The binder covers a surface of the YokE-like PH domain-containing protein from Bacillota that is made mostly of loops, with smaller contributions from strands and a helix.

Target: MTLFMNEKDMNEMLASICPDGETYQGKAWGTLMSGTAEMLALGALSNVYCYVGVTEKTLVIAVLETFDISHIYGKICIPFDQFDELKVQKGLLPSQRIIKAKSGKTKIKLSLVNNSITAKIKDQKQGMLAICEVLERLKH

Starting binder, a 75-residue minibinder: MIIAKFKKIEINGITIFEFILYVKTDDGKKYIISKDYILKDDKLYPRTSYEPLVDLSDETIEEIYEIIEEIVENN

Computed backbone of the complex, before any changes:
Amino acid sequence: MTLFMNEKDMNEMLASICPDGETYQGKAWGTLMSGTAEMLALGALSNVYCYVGVTEKTLVIAVLETFDISHIYGKICIPFDQFDELKVQKGLLPSQRIIKAKSGKTKIKLSLVNNSITAKIKDQKQGMLAICEVLERLKH
Amino acid sequence: MIIAKFKKIEINGITIFEFILYVKTDDGKKYIISKDYILKDDKLYPRTSYEPLVDLSDETIEEIYEIIEEIVENN
């Protein structure tokens, strides 16, 4: 039974938008926070669920529909060399990381948590840490 | 320890499950968590995009999933 957001759906959706010839180094579910929604014509006051992946050279985000999380609403792809700003920070809880990024007019604030009652993804912690580790290396 | 209370609401062919979860962690902290779902095509969709921030063990999260799944399947 697949009642919840799950690893199979995450893998399929991220694969469908993966840049050609690239391979994901880490995958996790997450939440796009206020500020990001303006780019996607979503409500500026609401959070949106997503699946997030990093390849060897691209940050990829599958933005999910609020009332149909089995469907991709939109995608955000930011090649690593296009970051104007990138910050990886600890969140309010030890289990949380906040990723802030800017590339031209694209501005995102992404929350990753290592577990939750929303998404049934077994390797969420490993995926979150892998994403953060890849992005933290880009400071150089 | 987990105690789940729920309300099932059916309106115009839409099924909603409203959960209140009482959770006591291993370090003695207590959480009261409200999470609502829309049941559509045998999948639970979050009723809102609001995500509760919790610091729960993997074992506790799995137990919560099992309880919710059982309630939805049996109601």
């Amino acid at each position: 039974m697949t009642l919840f957001m799950n690893e199979k759906d995450m893998n399929e959706m991220l694969a469908s938008i993966c840049p050609d010839g690239e391979t994901y180094q880490g995958k996790a579910w997450g939440t796009l926070m206020s500020g990001t929604a303006e780019m996607l014509a979503l409500g500026a006051l609401s959070n949106v669920y997503c699946y997030v992946g990093v390849t060897e050279k691209t940050l990829v985000i599958a933005v999910l529909e609020t009332f149909d999380i089995s469907h991709i609403y939109g995608k955000i792809c930011i090649p690593f060399d296009q970051f104007d700003e990138l910050k990886v920070q600890k969140g309010l809880l030890p289990s949380q990381r906040i990723i802030k990024a800017k590339s031209g007019k694209t501005k995102i604030k992404l929350s990753l948590v290592n577990n939750s009652i929303t998404a049934k993804i077994k390797d969420q912690k490993q995926g979150m840490l892998a994403i953060c580790e890849v992005l933290e290396r880009l400071k150089h | 320890m987990i105690i789940a209370k729920f309300k099932k609401i059916e309106i115009n062919g839409i099924t909603i499950f409203e959960f209140i979860l009482y959770v006591k962690t291993d370090d003695g902290k207590k959480y009261i968590i409200s999470k609502d779902y829309i049941l559509k095509d045998d999948k639970l969709y979050p009723r809102t995009s609001y995500e509760p921030l919790v610091d729960l063990s993997d074992e506790t999260i799995e137990e919560i999933y099992e309880i919710i799944e059982e309630i939805v399947e049996n109601n």

All structures and effects here come from computed predictions, and none is measured. Each design mutates the reference, the best design so far, and is compared with it.

The first design is E69M, in the binder's helix. The starting binder has no reliable pose, so E69 has no assignable contacts. Carrying E69M, the binder is predicted to attach less firmly. Its placement stays uncertain, leaving no structural explanation.

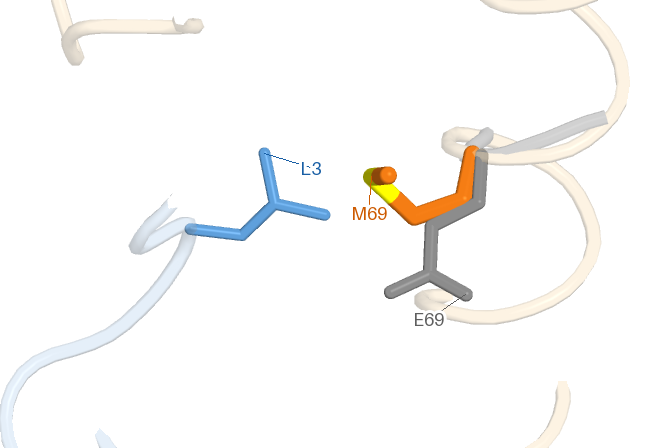
E69M near target L3, with the old binder overlaid on the new pose, the old side chain gray, the new orange and the target blue. These views use one predicted model apiece and draw its polar contacts as dashes; the description keeps to bonds found in a majority of the models.

Consider E69W, at the same unplaced glutamate. Predicted affinity is lowered, and the pose remains unresolved. Neither hydrophobic replacement helps here.

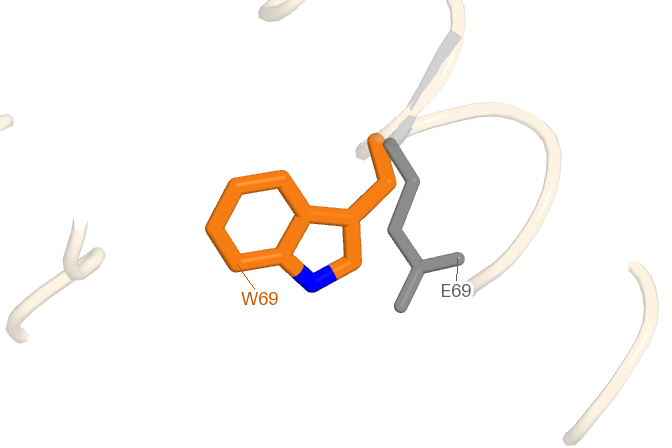
E69W, with the old binder overlaid on the new pose and no target residue near enough to draw.

Next come K43R and Y45F in the binder's fourth strand and S57M in a loop, all at sites without known contacts. Incorporating them is predicted to boost affinity greatly, and this design becomes the reference. A defined pose appears. R43 forms a salt bridge with target D9, touches M5 and hydrogen-bonds to the backbone of T2 and F4. F45 lies against target M5, D68, I69 and S70, while M57 only grazes target N115. Arginine's branched donor group and phenylalanine's nonpolar ring plausibly suit these sites, but no mutation is isolated.

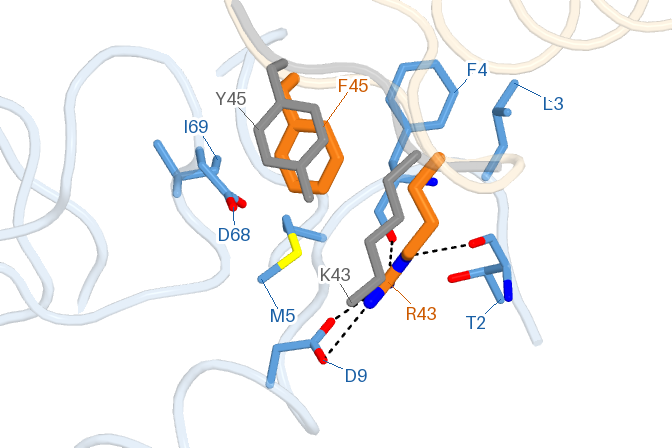
Y45F and K43R with target T2, L3, F4, M5, D9, D68 and I69.

L44Y changes a leucine that rests on target L3 and F4 and pairs with L3 backbone to backbone. With it, the binder is expected to hold less firmly. Y44 keeps only side-chain contact with L3, and binder Y37 loses target F4 and I117. The larger ring probably disturbs the strand pairing, despite some new contacts nearby.

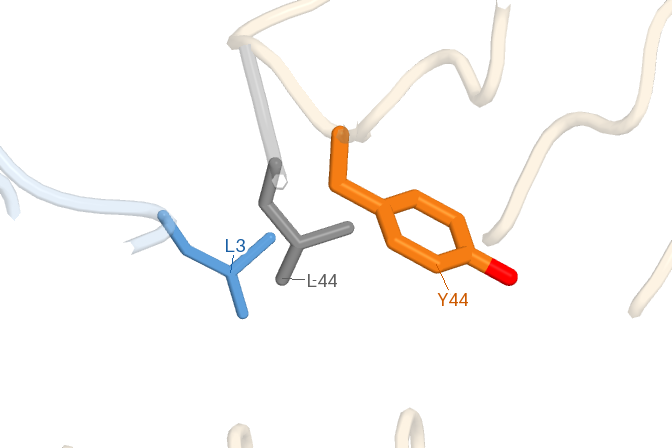
L44Y beside target L3, with the old binder overlaid on the new pose.

Take P46M, where the proline nestles against target Y49, I69 and T118. Modelled affinity falls sharply, and the pose becomes uncertain. This single mutation suggests a need for proline's compact shape or its constraint on the backbone.

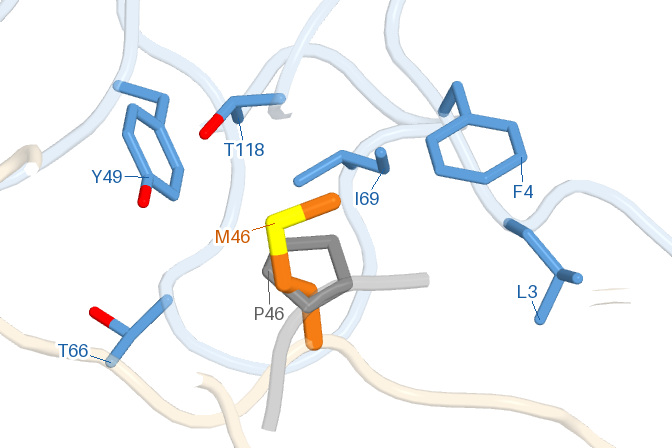
P46M among target L3, F4, Y49, T66, I69 and T118.

F45Y, L56D and E62N come together. F45 occupies the patch around target M5 and I69, L56 hydrogen-bonds through its backbone to target N115, and E62 has no steady partner. The set is predicted to reduce affinity greatly, and no dependable pose remains. The restored hydroxyl may fit the patch poorly, though the other mutations could be responsible.

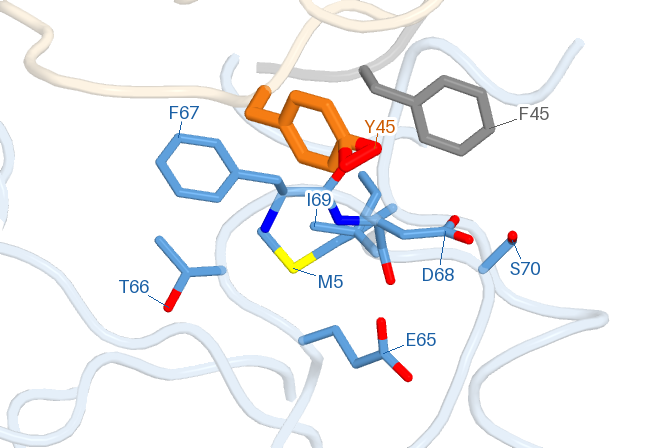
F45Y with target M5 and the stretch from E65 to S70.

I38T, R43Q and L56V alter the binder's contact with target F67, its salt bridge to D9 and the residue bonded to N115, respectively. Carrying them, the binder is predicted to attach far less firmly and cannot be placed reliably. Glutamine lacks arginine's charge and threonine offers less nonpolar surface than isoleucine, so there are several possible causes.

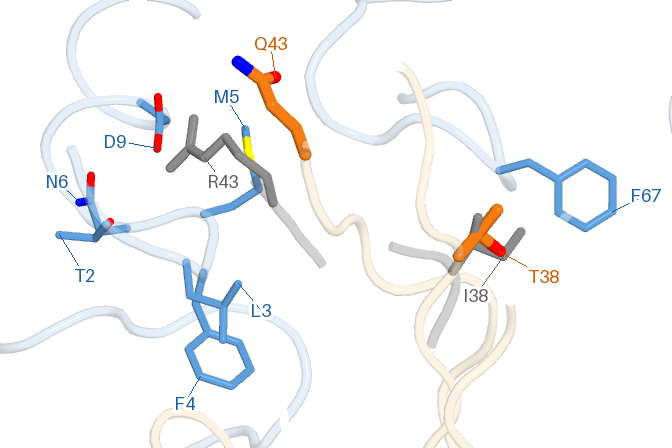
R43Q and I38T overlaid on the reference pose, with target T2 to N6, D9 and F67.

Consider E62F, Y65M and I68M in the helix. E62 has no lasting contact and I68 touches target F4. Y65 lies against target F4, S116, I117 and K120 and hydrogen-bonds to that loop's backbone. Computed affinity is much lower, with no settled pose. Methionine cannot replace tyrosine's hydrogen bonds, which may be part of the cost.

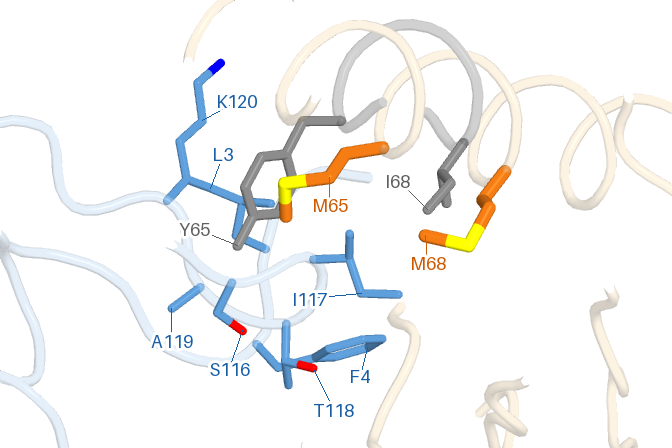
Y65M and I68M with target L3, F4 and S116 to K120.

Another design combines F45Y, S49N and Y65F. F45 and Y65 sit as before, and binder S49 hydrogen-bonds to target S46 and the N47 backbone. Incorporating these is expected to cut affinity steeply, and the pose is again uncertain. Adding a hydroxyl at 45 or removing one at 65 could explain it, and the effect of S49N cannot be separated.

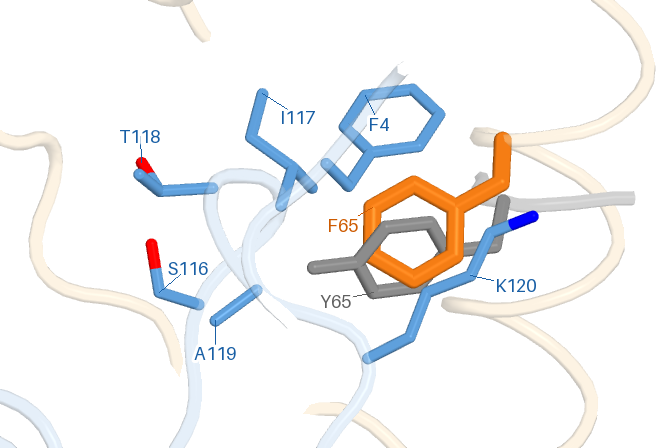
Y65F with target F4 and S116 to K120.

D55E lengthens a loop aspartate that only brushes target L93, P94 and S95. With this mutation, the modelled hold is weaker. E55 settles against L93, while binder P46 gains target M5 and R43 loses it. These small shifts do not explain the decline.

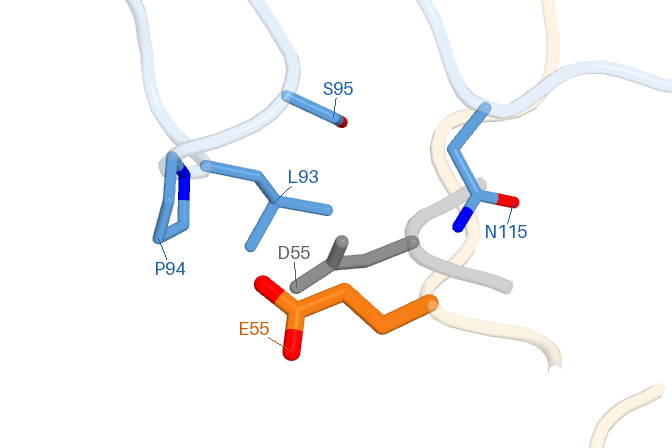
D55E with target L93, P94, S95 and N115.

Now take S49A, E51S and E69V. S49 bonds to target S46 and N47, E51 lies on target Y49 and hydrogen-bonds to S116 and T118, and E69 touches target L3. Predicted affinity drops greatly, and the binder has no clear placement. Alanine has no hydroxyl and serine lacks glutamate's reach, so lost hydrogen bonds are a plausible cause.

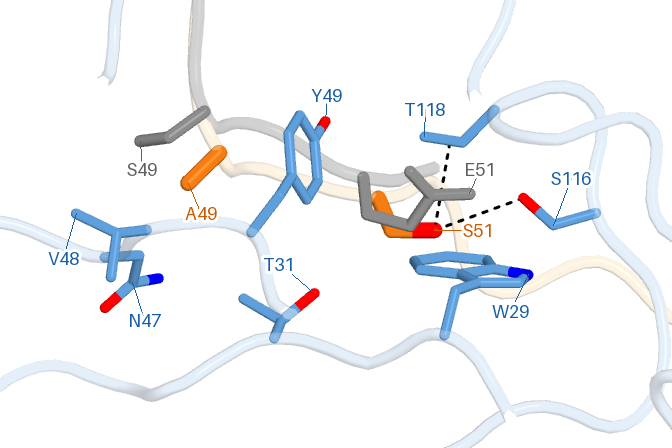
E51S and S49A with target W29, T31, N47, V48, Y49, S116 and T118.

K35F, R43S and I68G replace a lysine hydrogen-bonded to target Y49 and T118, the arginine paired with target D9 and an isoleucine against target F4. Together they are predicted to reduce affinity greatly, leaving the pose undefined. Each removes a contacting group, and glycine may also destabilize the helix.

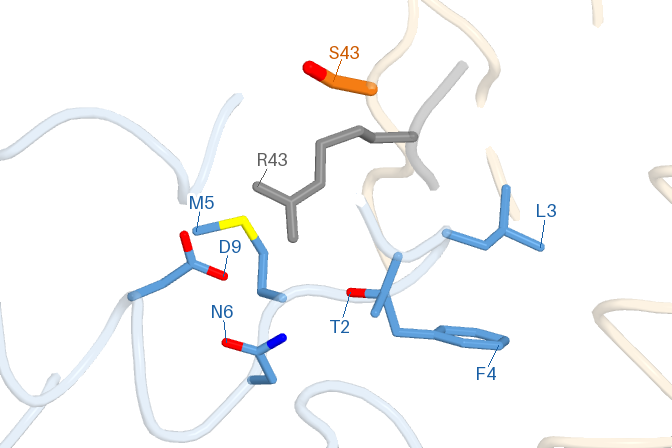
R43S overlaid on the reference pose, with target T2 to N6 and D9.

D42E, F45E and E51H change a residue skimming target T2 and L3, the ring against target M5 and I69, and the glutamate bonded to target S116 and T118. Carrying them, the binder is expected to attach much less firmly, without a trustworthy pose. A carboxylate at 45 would face nonpolar side chains and target D68, a likely mismatch though not an isolated one.

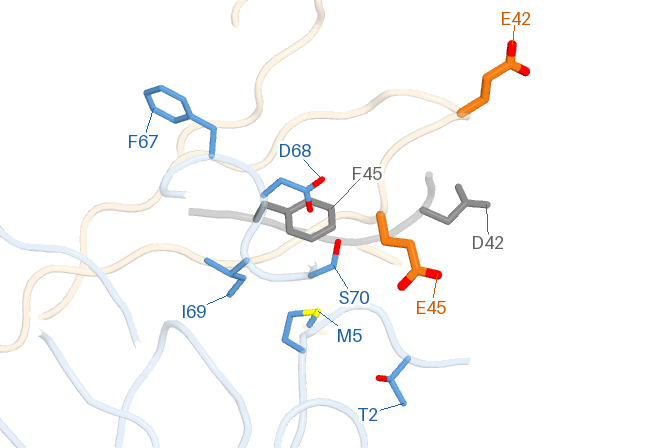
F45E and D42E overlaid on the reference pose, with target T2, M5 and F67 to S70.

Consider T48S, Y65H and E73R. T48 grazes target Y49, Y65 lies between target F4 and the S116 to K120 loop, and E73 has no steady contact. Predicted affinity is raised greatly, and this design becomes the reference. S48 lightly meets target Y49 and T66. H65 stays against target F4, I117 and K120, hydrogen-bonding to the backbone of S116 and I117. R73 reaches the target's M1 backbone and L3. Histidine is still a ring that can donate a hydrogen bond, and arginine adds a hold on the N-terminus. Either may contribute to the gain.

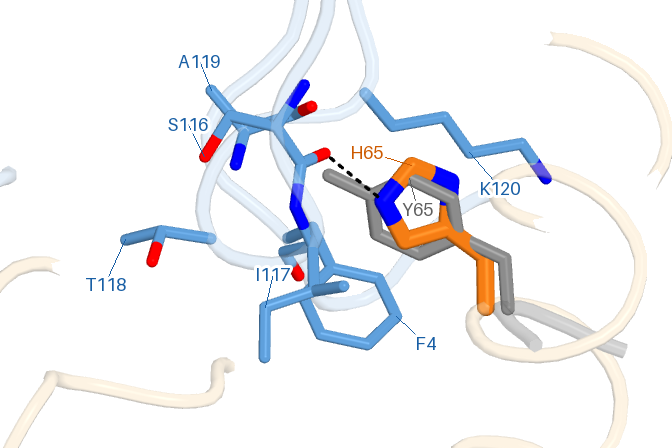
Y65H with target F4 and S116 to K120.

S49N is now tried alone, at a serine that bonds to the target's N47 backbone and touches V48 and Y49. Incorporating it is predicted to boost affinity, and it is kept in the reference. N49 retains those contacts, leans on target N47 and adds a hydrogen bond to target T66. The longer amide probably bridges the two loops. Its earlier set may therefore have suffered from F45Y or Y65F, although the background differs.

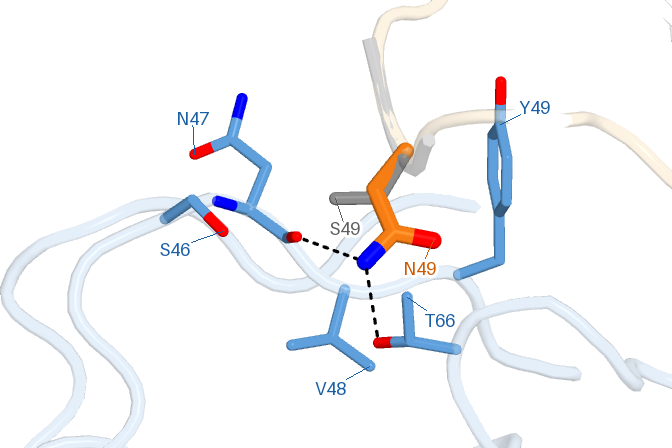
S49N with target S46, N47, V48, Y49 and T66.

I61V shortens a helix residue resting on target N115. With it, the binder is predicted to attach less firmly. V61 touches both N115 and I117, but binder K40 loses its salt bridge to target D68, and F45 loses target S70. The smaller side chain may let the binder shift at the expense of distant contacts.

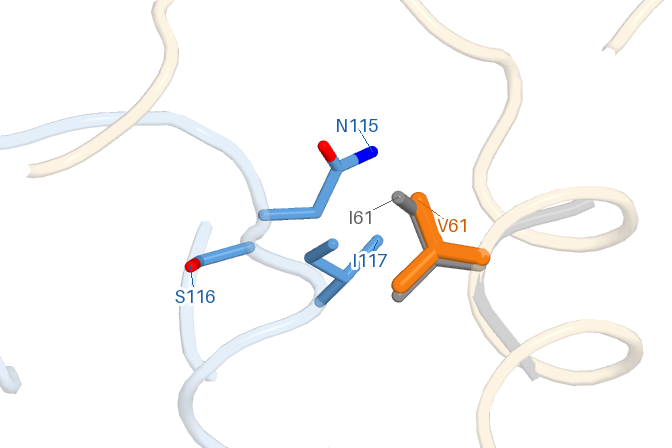
I61V with target N115, S116 and I117.

Consider D55E on the current reference, where D55 still only brushes target L93 to S95. Computed affinity is lowered greatly. E55 lies against L93 and P94 and hydrogen-bonds to S95, but binder Y37 loses target F4 and I117, and K35 loses its bond to target T118. The longer side chain may gain local contacts by pulling the binder out of position. It does worse on both backgrounds.

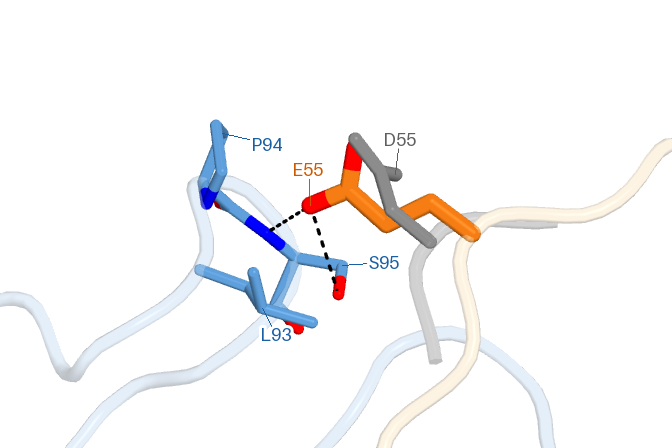
D55E with target L93, P94 and S95.

The best design carries K43R, Y45F, T48S, S49N, S57M, Y65H and E73R. It is predicted to bind far better than the start, with a confidently modelled interface.

Final binder: MIIAKFKKIEINGITIFEFILYVKTDDGKKYIISKDYILKDDRLFPRSNYEPLVDLMDETIEEIHEIIEEIVRNN

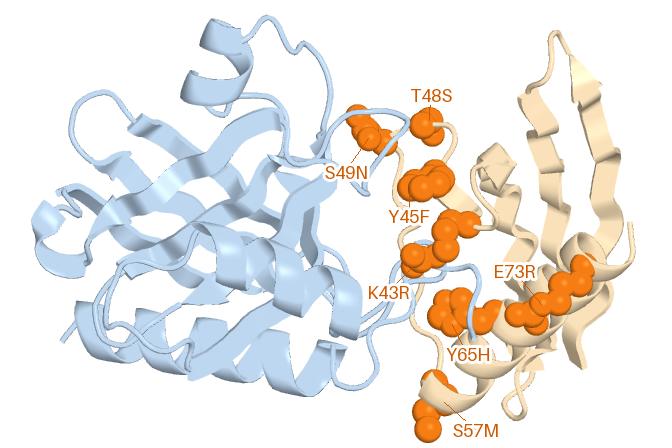
The final complex, with the target pale blue, the binder pale orange and the mutated side chains as orange spheres.

The predictions favor a binder that grips the target's N-terminus from strand and helix together. On the strand, they favor arginine at 43 for target D9 and the nearby backbone, leucine at 44 for pairing with L3, phenylalanine at 45 against M5 and I69, and proline at 46. On the helix, binder I68, E69, V72 and R73 cover target M1 to F4, while a hydrogen-bonding ring at 65, histidine in the best design, links target F4 to the S116 loop. Isoleucine is preferred to valine at 61.

Elsewhere, the predictions favor polar side chains with the right reach: asparagine at 49 for target N47 and T66, binder K35 and E51 for target Y49 and T118, and binder K40 for target D68. Single mutations support the choices at 44, 46, 49, 55 and 61, while the rest depend mainly on grouped mutations or modelled contacts. The predictions disfavor tyrosine at 44, methionine at 46 and glutamate at 55. Less certainly, they disfavor polar groups at 45 and loss of the charge at 43. A new local contact is worth judging against what the rest of the interface gives up.